Target, a YbaB/EbfC family nucleoid-associated protein from Amycolatopsis: MNYQDELYHLAREIDAAATAVAQTAQQIEHQPLQVPLPGDLGSITVSGAGELTAVTLDGTVLHQYSADALSRTLLRAIQDAETQAERRRVDTIAAAVTETGLA

Starting nanobody (VHH): QVQLVESGGGLVQAGDSLRLSCAASGLTSGYLSLGWFRQAPGREREFVASIVRINGSTYGTDSVKGRFAISRDNAKNTMYLQMNSLKPEDTAVYYCAARQRTSSGEFESYWGQGTQVTVSS

Backbone model:
């Protein structure tokens, strides 16, 4: 077997594996993360990249919250959701890299 | 220790089909690819086909395109080469190969002992 033929086919195989990692990264960015709010207040949704896309509140329980309590609850939930999305993204990509055998 | 064992070779007539199997053991869970190479008498070993583990992409040399199909069993470390419309020029010893990254970060190729395929006219 000539050396150039082996290197050519190895390079194609490595490229295919790298493409699989890139596809996984794209998929996770399009997978939203929905985090429930406490007290059945509702939920928040962030994109796979951690951008806030929705806040859904149950109006039937909303009256049980002061404006201050609601604001603090939402802020903390949004920050937590952003952190969860980032961790999921980092962990998913690291697992994909390990799965390919490239690193 | 990586071990690759080919089977399914034999003597057939031109136009026949044959299916080769490769049982792999000792591969890391992150191996890069499995493949088939062949060597005819008096010739250098040449690439036939390969399949990438992570996404199942396949590659094949032009002389076998449309006639040979590589596949694997996801539940086993077993790879297959389906050879259709066999020609006398396909006569060779067929080797199973695996590629994986070593602990030093380099890719290495591992080889089986080969199985003889003979196609008579």
């Amino acid at each position: 077997m000539n050396y150039q033929d082996e290197l050519y086919h190895l390079a194609r195989e490595i490229d295919a594996a790298a493409t699989a990692v890139a596809q996984t990264a794209q998929q996770i960015e399009h997978q939203p993360l929905q985090v429930p709010l406490p007290g059945d207040l509702g939920s928040i949704t962030v994109s796979g990249a951690g951008e806030l896309t929705a806040v859904t509140l149950d109006g039937t329980v909303l009256h049980q919250y002061s404006a201050d309590a609601l604001s603090r609850t939402l802020l903390r939930a949004i920050q937590d959701a952003e952190t969860q999305a980032e961790r999921r993204r980092v962990d998913t990509i690291a697992a994909a890299v390990t799965e390919t055998g490239l690193a | 220790q990586v071990q690759l064992v080919e089977s399914g070779g034999g003597l057939v007539q031109a136009g026949d089909s044959l299916r080769l199997s490769c049982a792999a053991s000792g591969l890391t869970s992150g191996y890069l690819s499995l493949g088939w190479f062949r060597q005819a008498p008096g010739r250098e070993r040449e690439f036939v086909a390969s399949i990438v583990r992570i996404n199942g992409s396949t590659y094949g040399t032009d002389s076998v395109k449309g006639r040979f199909a590589i596949s694997r069993d996801n539940a086993k470390n077993t790879m297959y080469l389906q050879m259709n419309s066999l020609k006398p020029e396909d006569t060779a010893v067929y080797y199973c190969a695996a590629r994986q990254r070593t602990s030093s970060g380099e890719f290495e190729s591992y080889w089986g002992q080969g199985t003889q395929v003979t196609v008579s006219s």

The site considered here combined two stretches of the target. One ran from Met1 along a helix bearing Glu6, His9, Leu10, Arg12, Glu13, Ala16, Ala17 and Ala20. The other was the helix end at Thr98, Glu99 and Thr100, followed by a tail of Gly101, Leu102 and Ala103. Residues are numbered sequentially along each chain, not by an antibody scheme.

All structures and binding outcomes below were computed, and none came from experiment. Each round made swaps in the working design, the best nanobody so far, and was compared with it. The starting nanobody had no reliable placement on the target, so its contacts were unknown.

Round 1 combined G30K in CDR1 with R99Y and R101W in CDR3, adding a lysine and trading two arginines for aromatic rings. Computed binding went down. The variant could not be placed reliably either, leaving no contacts to explain the drop.

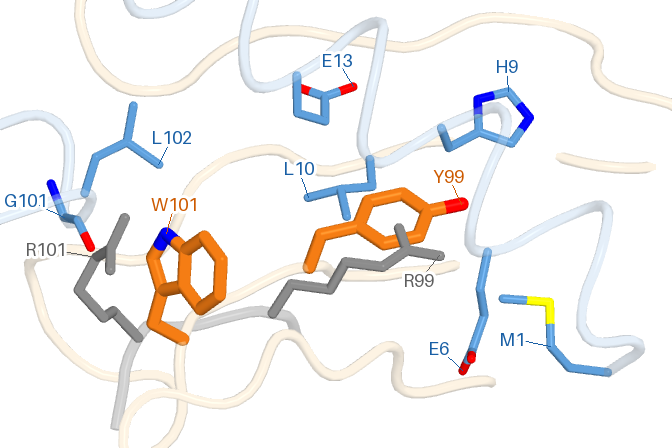
R101W and R99Y near target Glu6, His9, Leu10, Glu13 and Leu102, with old side chains in gray, new ones in orange and target residues in blue. Here and below, any dashes link polar atoms that lie close in one sampled model; some don't hold up in repeat predictions, and the text doesn't count them.

In round 2, R99E alone reversed a CDR3 charge. It was predicted to bind worse, and its position stayed uncertain. An added carboxylate may be a poor match for a target rich in glutamates.

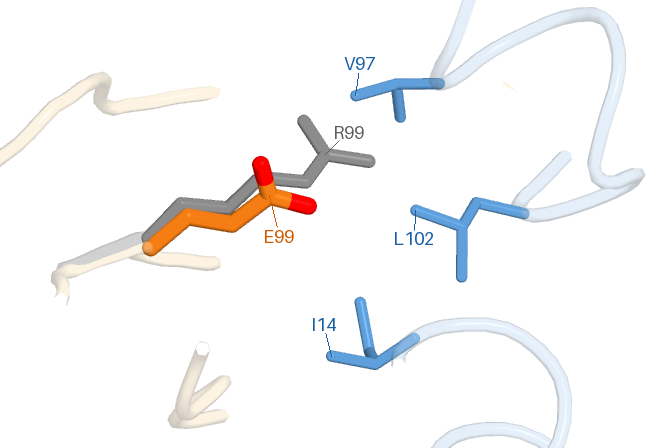
R99E with target Ile14, Val97 and Leu102, the old binder superimposed on the new pose.

Round 3 tried V52K, replacing a small hydrophobic CDR2 residue with a long, charged one. The variant underperformed in silico and found no settled orientation. Extra positive charge was evidently not enough, even against an acidic target.

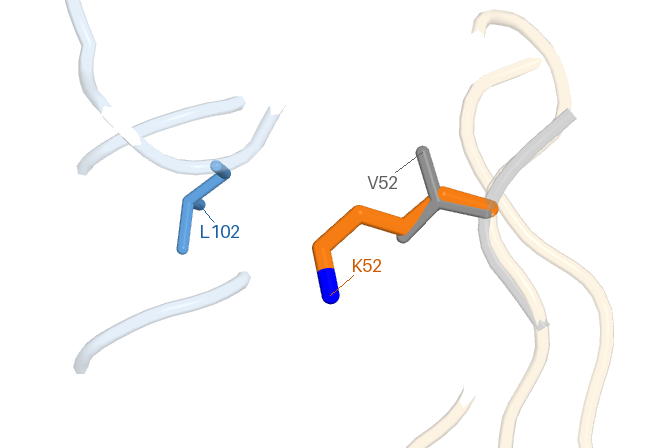
V52K beside target Leu102, the old binder superimposed on the new pose.

Round 4 paired S33N, a larger polar side chain in CDR1, with N55I, a hydrophobic one in CDR2. Together they were predicted to destabilize the complex. With no dependable structure, their effects could not be separated.

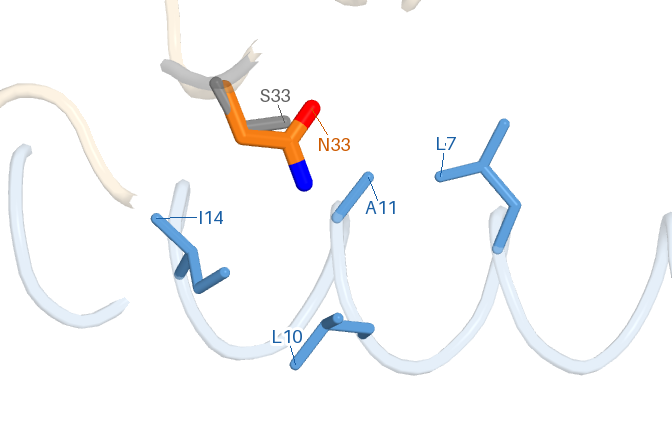
S33N near target Leu7, Leu10, Ala11 and Ile14, the old binder superimposed on the new pose.

Both swaps of round 5 lay in CDR1, where Y31F removed a hydroxyl and S33R added bulk and charge. Computed binding fell, and the docking remained too uncertain to suggest why.

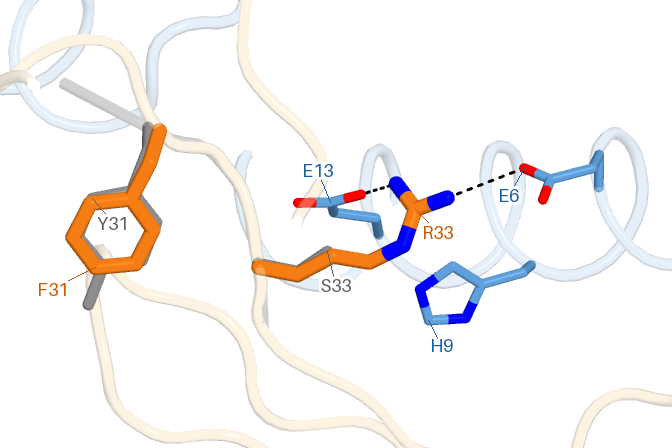
S33R and Y31F with target Glu6, His9 and Glu13.

Round 6 enlarged a CDR1 side chain with L32F, while R53K and S57G changed a basic group and loosened the backbone in CDR2. This variant was predicted to bind worse, again without a trustworthy interface.

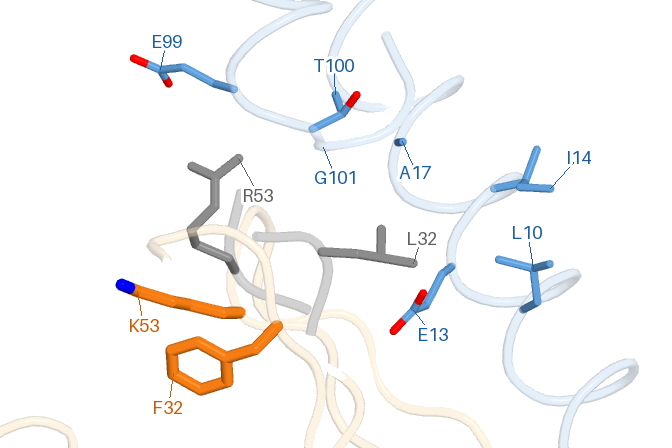
R53K and L32F near target Leu10, Glu13, Glu99, Thr100 and Gly101.

Round 7 repeated R53K, this time with the small, polar L32S. The pair underperformed in silico and remained unplaced. Either the loss of leucine or the loss of arginine could have been responsible, so the starting sequence was still the working design.

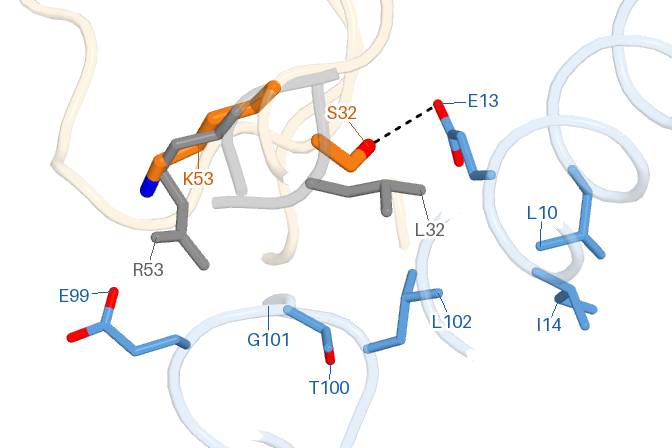
L32S and R53K near target Glu13, Glu99, Thr100, Gly101 and Leu102.

Round 8 made one swap, S109Y, putting an aromatic ring in place of a serine late in CDR3. Computed binding went up, and the variant became the working design. The nanobody now had a credible position, with Tyr109 resting against target Met1. A broad ring offers methionine far more surface than serine does, which probably helped anchor this edge. In the same model, binder Leu32 lay between the target's helix and tail, and binder Arg99 paired with target Glu13.

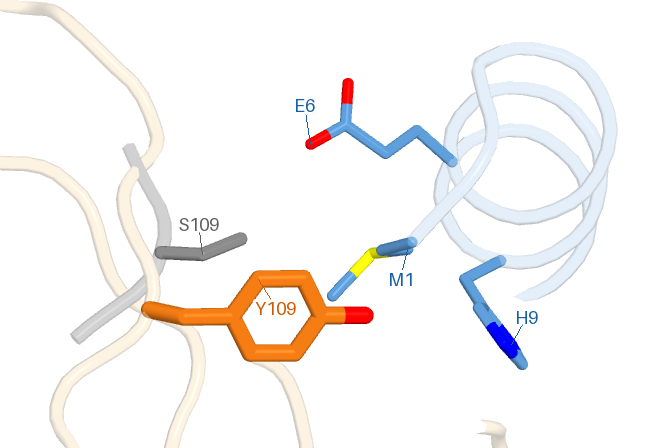
S109Y with target Met1, Glu6 and His9.

Round 9 introduced S29R and G30R in CDR1. Ser29 had no lasting contact, and Gly30 only grazed target Glu99, Thr100 and Gly101. The variant was predicted to bind worse and was dropped.

Arg29 formed a salt bridge with target Glu99, and Arg30 hydrogen-bonded to the backbone of target Ala103. Binder Ser50, Val52 and Arg53 also picked up contacts. However, binder Leu32 came away from target Gly101 and Leu102, and Arg53 lost its hydrogen bond to the target's Thr100 backbone. In this setting, the altered hold on the tail may have cost more than the new contacts supplied.

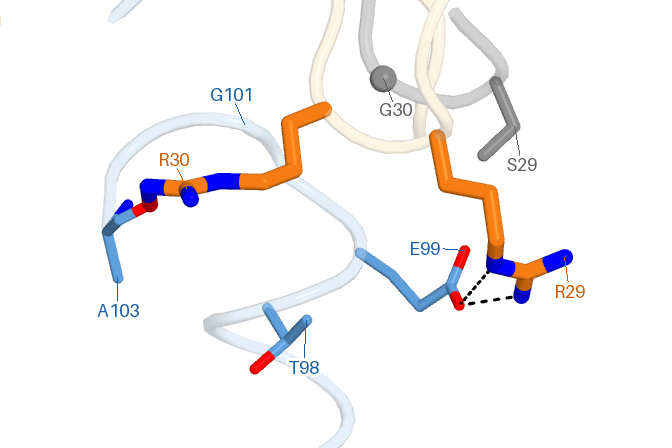
G30R and S29R near target Thr98, Glu99, Gly101 and Ala103.

Round 10 changed all three loops with L32F, T58I and R99H. Leu32 had sat against target Glu13, Gly101 and Leu102, Thr58 had brushed target Arg12, and Arg99 had made the salt bridge to target Glu13. Computed binding fell sharply, and the model no longer held a definite orientation. Phenylalanine might have crowded the space leucine filled, although no swap was isolated.

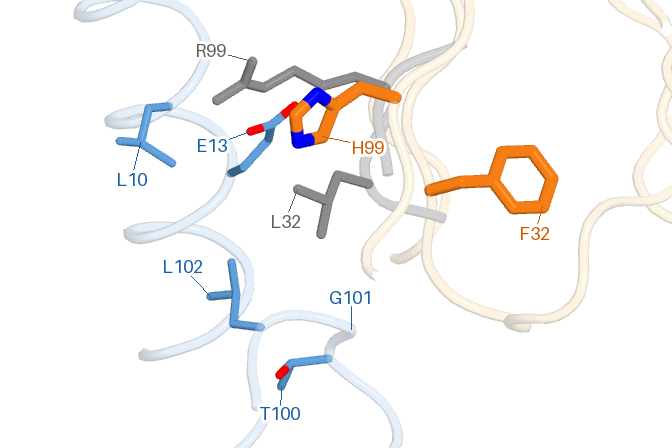
L32F and R99H near target Leu10, Glu13, Gly101 and Leu102, the variant superimposed on the earlier pose.

In round 11, G30R returned alongside V52I. Gly30 had only skimmed the start of the target's tail, while Val52 lay against target Arg12 and Glu13. The pair was predicted to stabilize the complex, and both swaps entered the working design.

Arg30 now lay along target Thr98 and Glu99, hydrogen-bonding to the backbone of the first and forming a salt bridge with the second. Arginine suits a helix's C-terminal end, where backbone carbonyls are exposed. Ile52 kept valine's contacts and, with its extra carbon, reached target Ala16. Binder Asn55 left that alanine, and binder Arg99 gained contact with target Leu10. Either swap could have contributed, and the contrast with round 9 suggested that the value of Arg30 depended on the swaps around it.

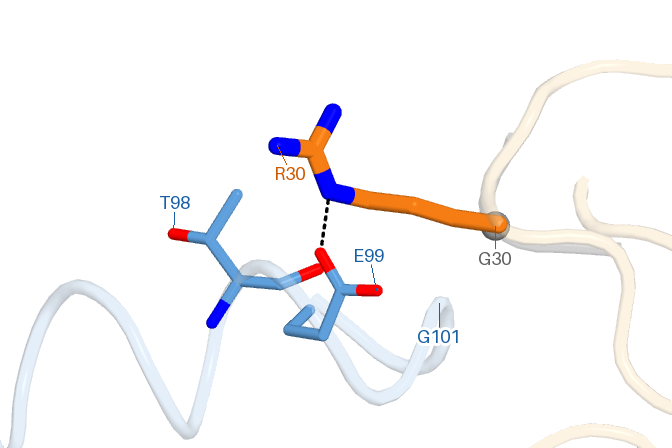
G30R with target Thr98, Glu99 and Gly101.

Round 12 tested S57E at a CDR2 serine with no consistent target contact. Computed binding was essentially unchanged, and the swap was not kept. Glu57 did form a salt bridge with target Arg12, but an exposed ion pair may barely repay the cost of displacing water.

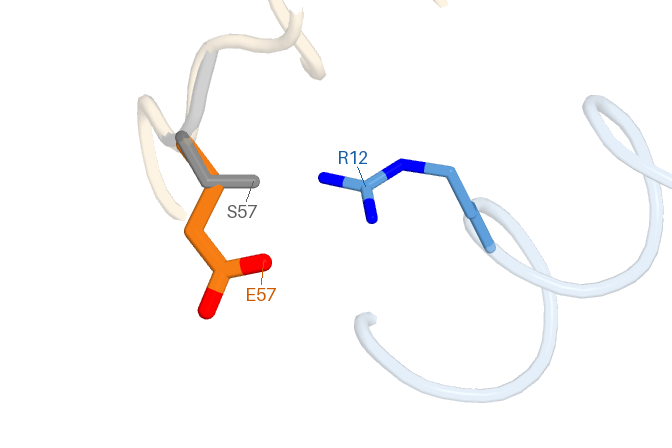
S57E beside target Arg12.

Round 13 brought together S33N, R101T and F107W. Ser33 had fitted against target Glu13 and hydrogen-bonded to it, while in CDR3 Arg101 touched target Ala103 and Phe107 touched target Leu102. The variant underperformed badly in silico and could not be placed with confidence. Enlarging two contacting side chains while shortening a third plausibly spoiled the fit.

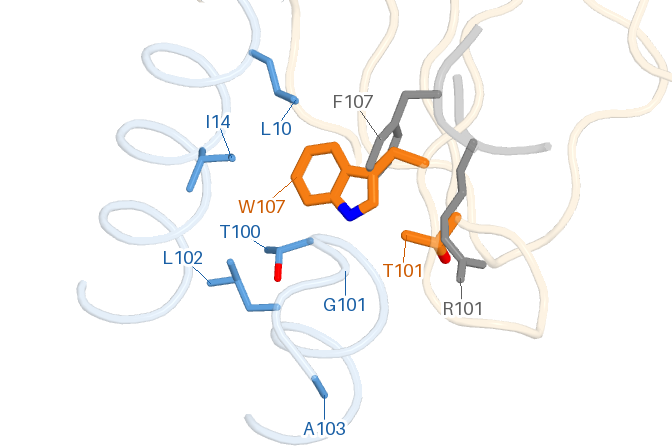
F107W and R101T near target Leu10, Ile14, Leu102 and Ala103.

Round 14 combined L32I and S33N. Both old residues touched target Glu13, and Leu32 also met target Gly101 and Leu102. The pair was predicted to bind far worse, with no reliable interface remaining. These modest chemical changes may have been costly because this part of CDR1 fitted the target closely.

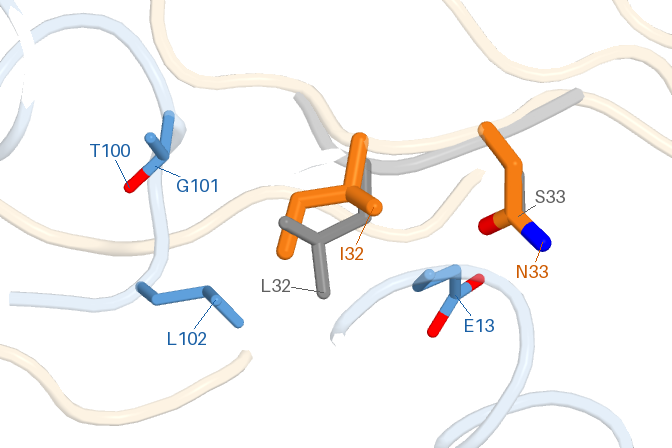
L32I and S33N near target Glu13, Gly101 and Leu102, the variant superimposed on the earlier pose.

Round 15 took L32I with Q100H and E108D. Of the old residues, only Leu32 had regular contacts, spanning target Glu13 and the tail. Computed binding dropped steeply.

Ile32 still touched target Glu13 and Leu102 but missed Gly101, and the two new CDR3 residues stayed off the target. Binder Arg101 reached target Leu102, but Arg30 lost its backbone hydrogen bond and its packing at the helix end. Isoleucine branches closer to the backbone than leucine and may have shifted CDR1, though indirect effects from CDR3 could not be excluded.

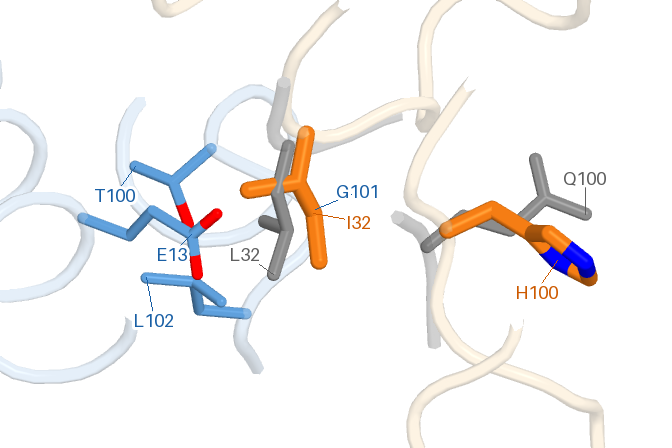
L32I and Q100H with target Glu13, Thr100, Gly101 and Leu102.

The swaps in round 16 were T58E and R101F. Thr58 had lightly touched target Arg12, and Arg101 had rested on target Ala103. They were predicted to destabilize the complex severely.

Glu58 found no steady partner, and Phe101 settled on target Leu102. Binder Ile54 gained contact with target Glu99, but Arg30 lost its salt bridge to that residue. As in round 15, a large drop accompanied a disturbance of Arg30, hinting that its hold on the helix end mattered.

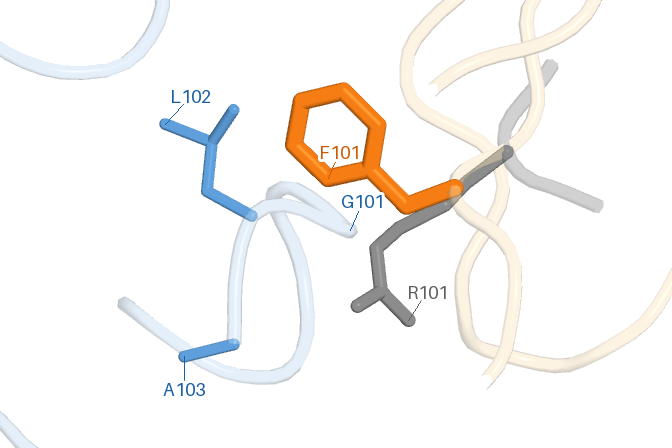
R101F with target Gly101, Leu102 and Ala103.

Round 17 combined S29R, R99H and E108T. Ser29 and Glu108 had no persistent contacts. Arg99 had lain against target Leu10 and Glu13, with a salt bridge to Glu13 and a hydrogen bond to the target's Glu6 backbone. The variant outperformed the working design in silico, and all three swaps were kept.

Arg29 joined Arg30 in pairing with target Glu99. His99 retained the packing and hydrogen-bonded to target Glu13, so the salt bridge there appeared dispensable. The bond to target Glu6 disappeared, as did binder Tyr59's contact with target Tyr8. Thr108 stayed clear of the target, though removing a negative charge may have eased repulsion. The gain belonged to the combination, especially since S29R and R99H had each appeared in a variant that fared worse.

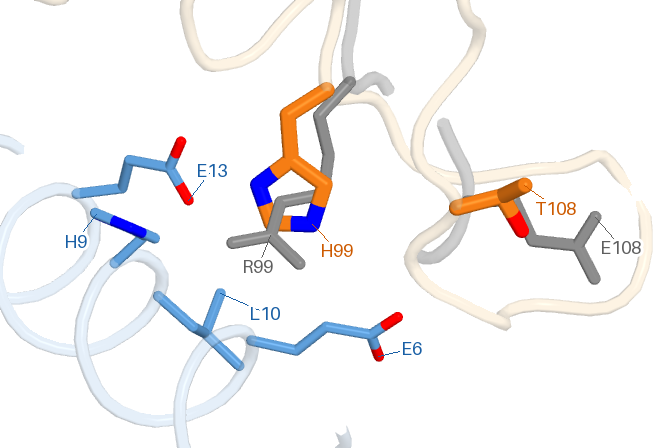
R99H and E108T near target Glu6, His9, Leu10 and Glu13.

This was the best design overall: QVQLVESGGGLVQAGDSLRLSCAASGLTRRYLSLGWFRQAPGREREFVASIIRINGSTYGTDSVKGRFAISRDNAKNTMYLQMNSLKPEDTAVYYCAAHQRTSSGEFTYYWGQGTQVTVSS

It carried S29R, G30R, V52I, R99H, E108T and S109Y. It was predicted to bind far better than the start, although confidence in its interface was only moderate.

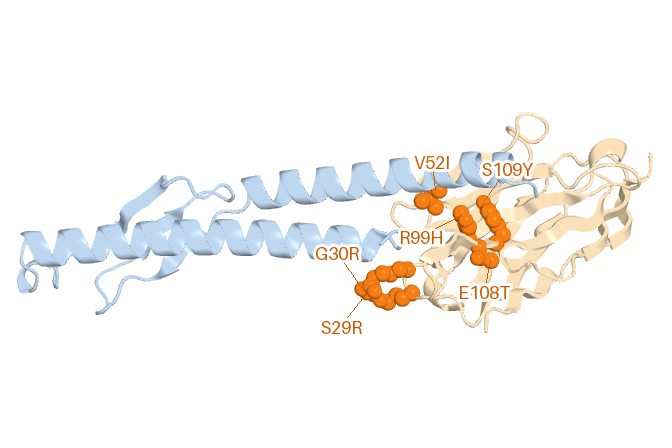
The whole final complex, with the target in pale blue, the binder in pale orange and side chains that differ from the start as orange spheres.

The predictions favored a binder that held the target's first helix and its tail together. At one edge they favored an aromatic residue at binder position 109, where tyrosine met target Met1 and Glu6. This was the only gain traced to a single swap. Framework Phe37 also touched target Met1, and Phe47 covered target His9. At the other edge they favored arginines at binder positions 29, 30 and 53 around target Glu99, with Arg30 and Arg53 also bonding to the nearby backbone.

Between these, target Glu13 took hydrogen bonds from a small Ser33 and from His99. The remaining surface was matched by nonpolar or aromatic binder side chains: Leu32 on the tail, Phe107 across target Leu10 and Leu102, Ile52 and Ile54 around target Ala16, and Tyr59 against target Arg12.

The predictions argued against glutamate at binder position 99 and lysine at 52, each tested alone in the starting sequence. Every variant that replaced binder Leu32, Ser33 or Arg101 also fared worse, though always with other swaps present. An added salt bridge was no guarantee of better computed binding, and the models favored new contacts that left the hold on the helix end and tail intact.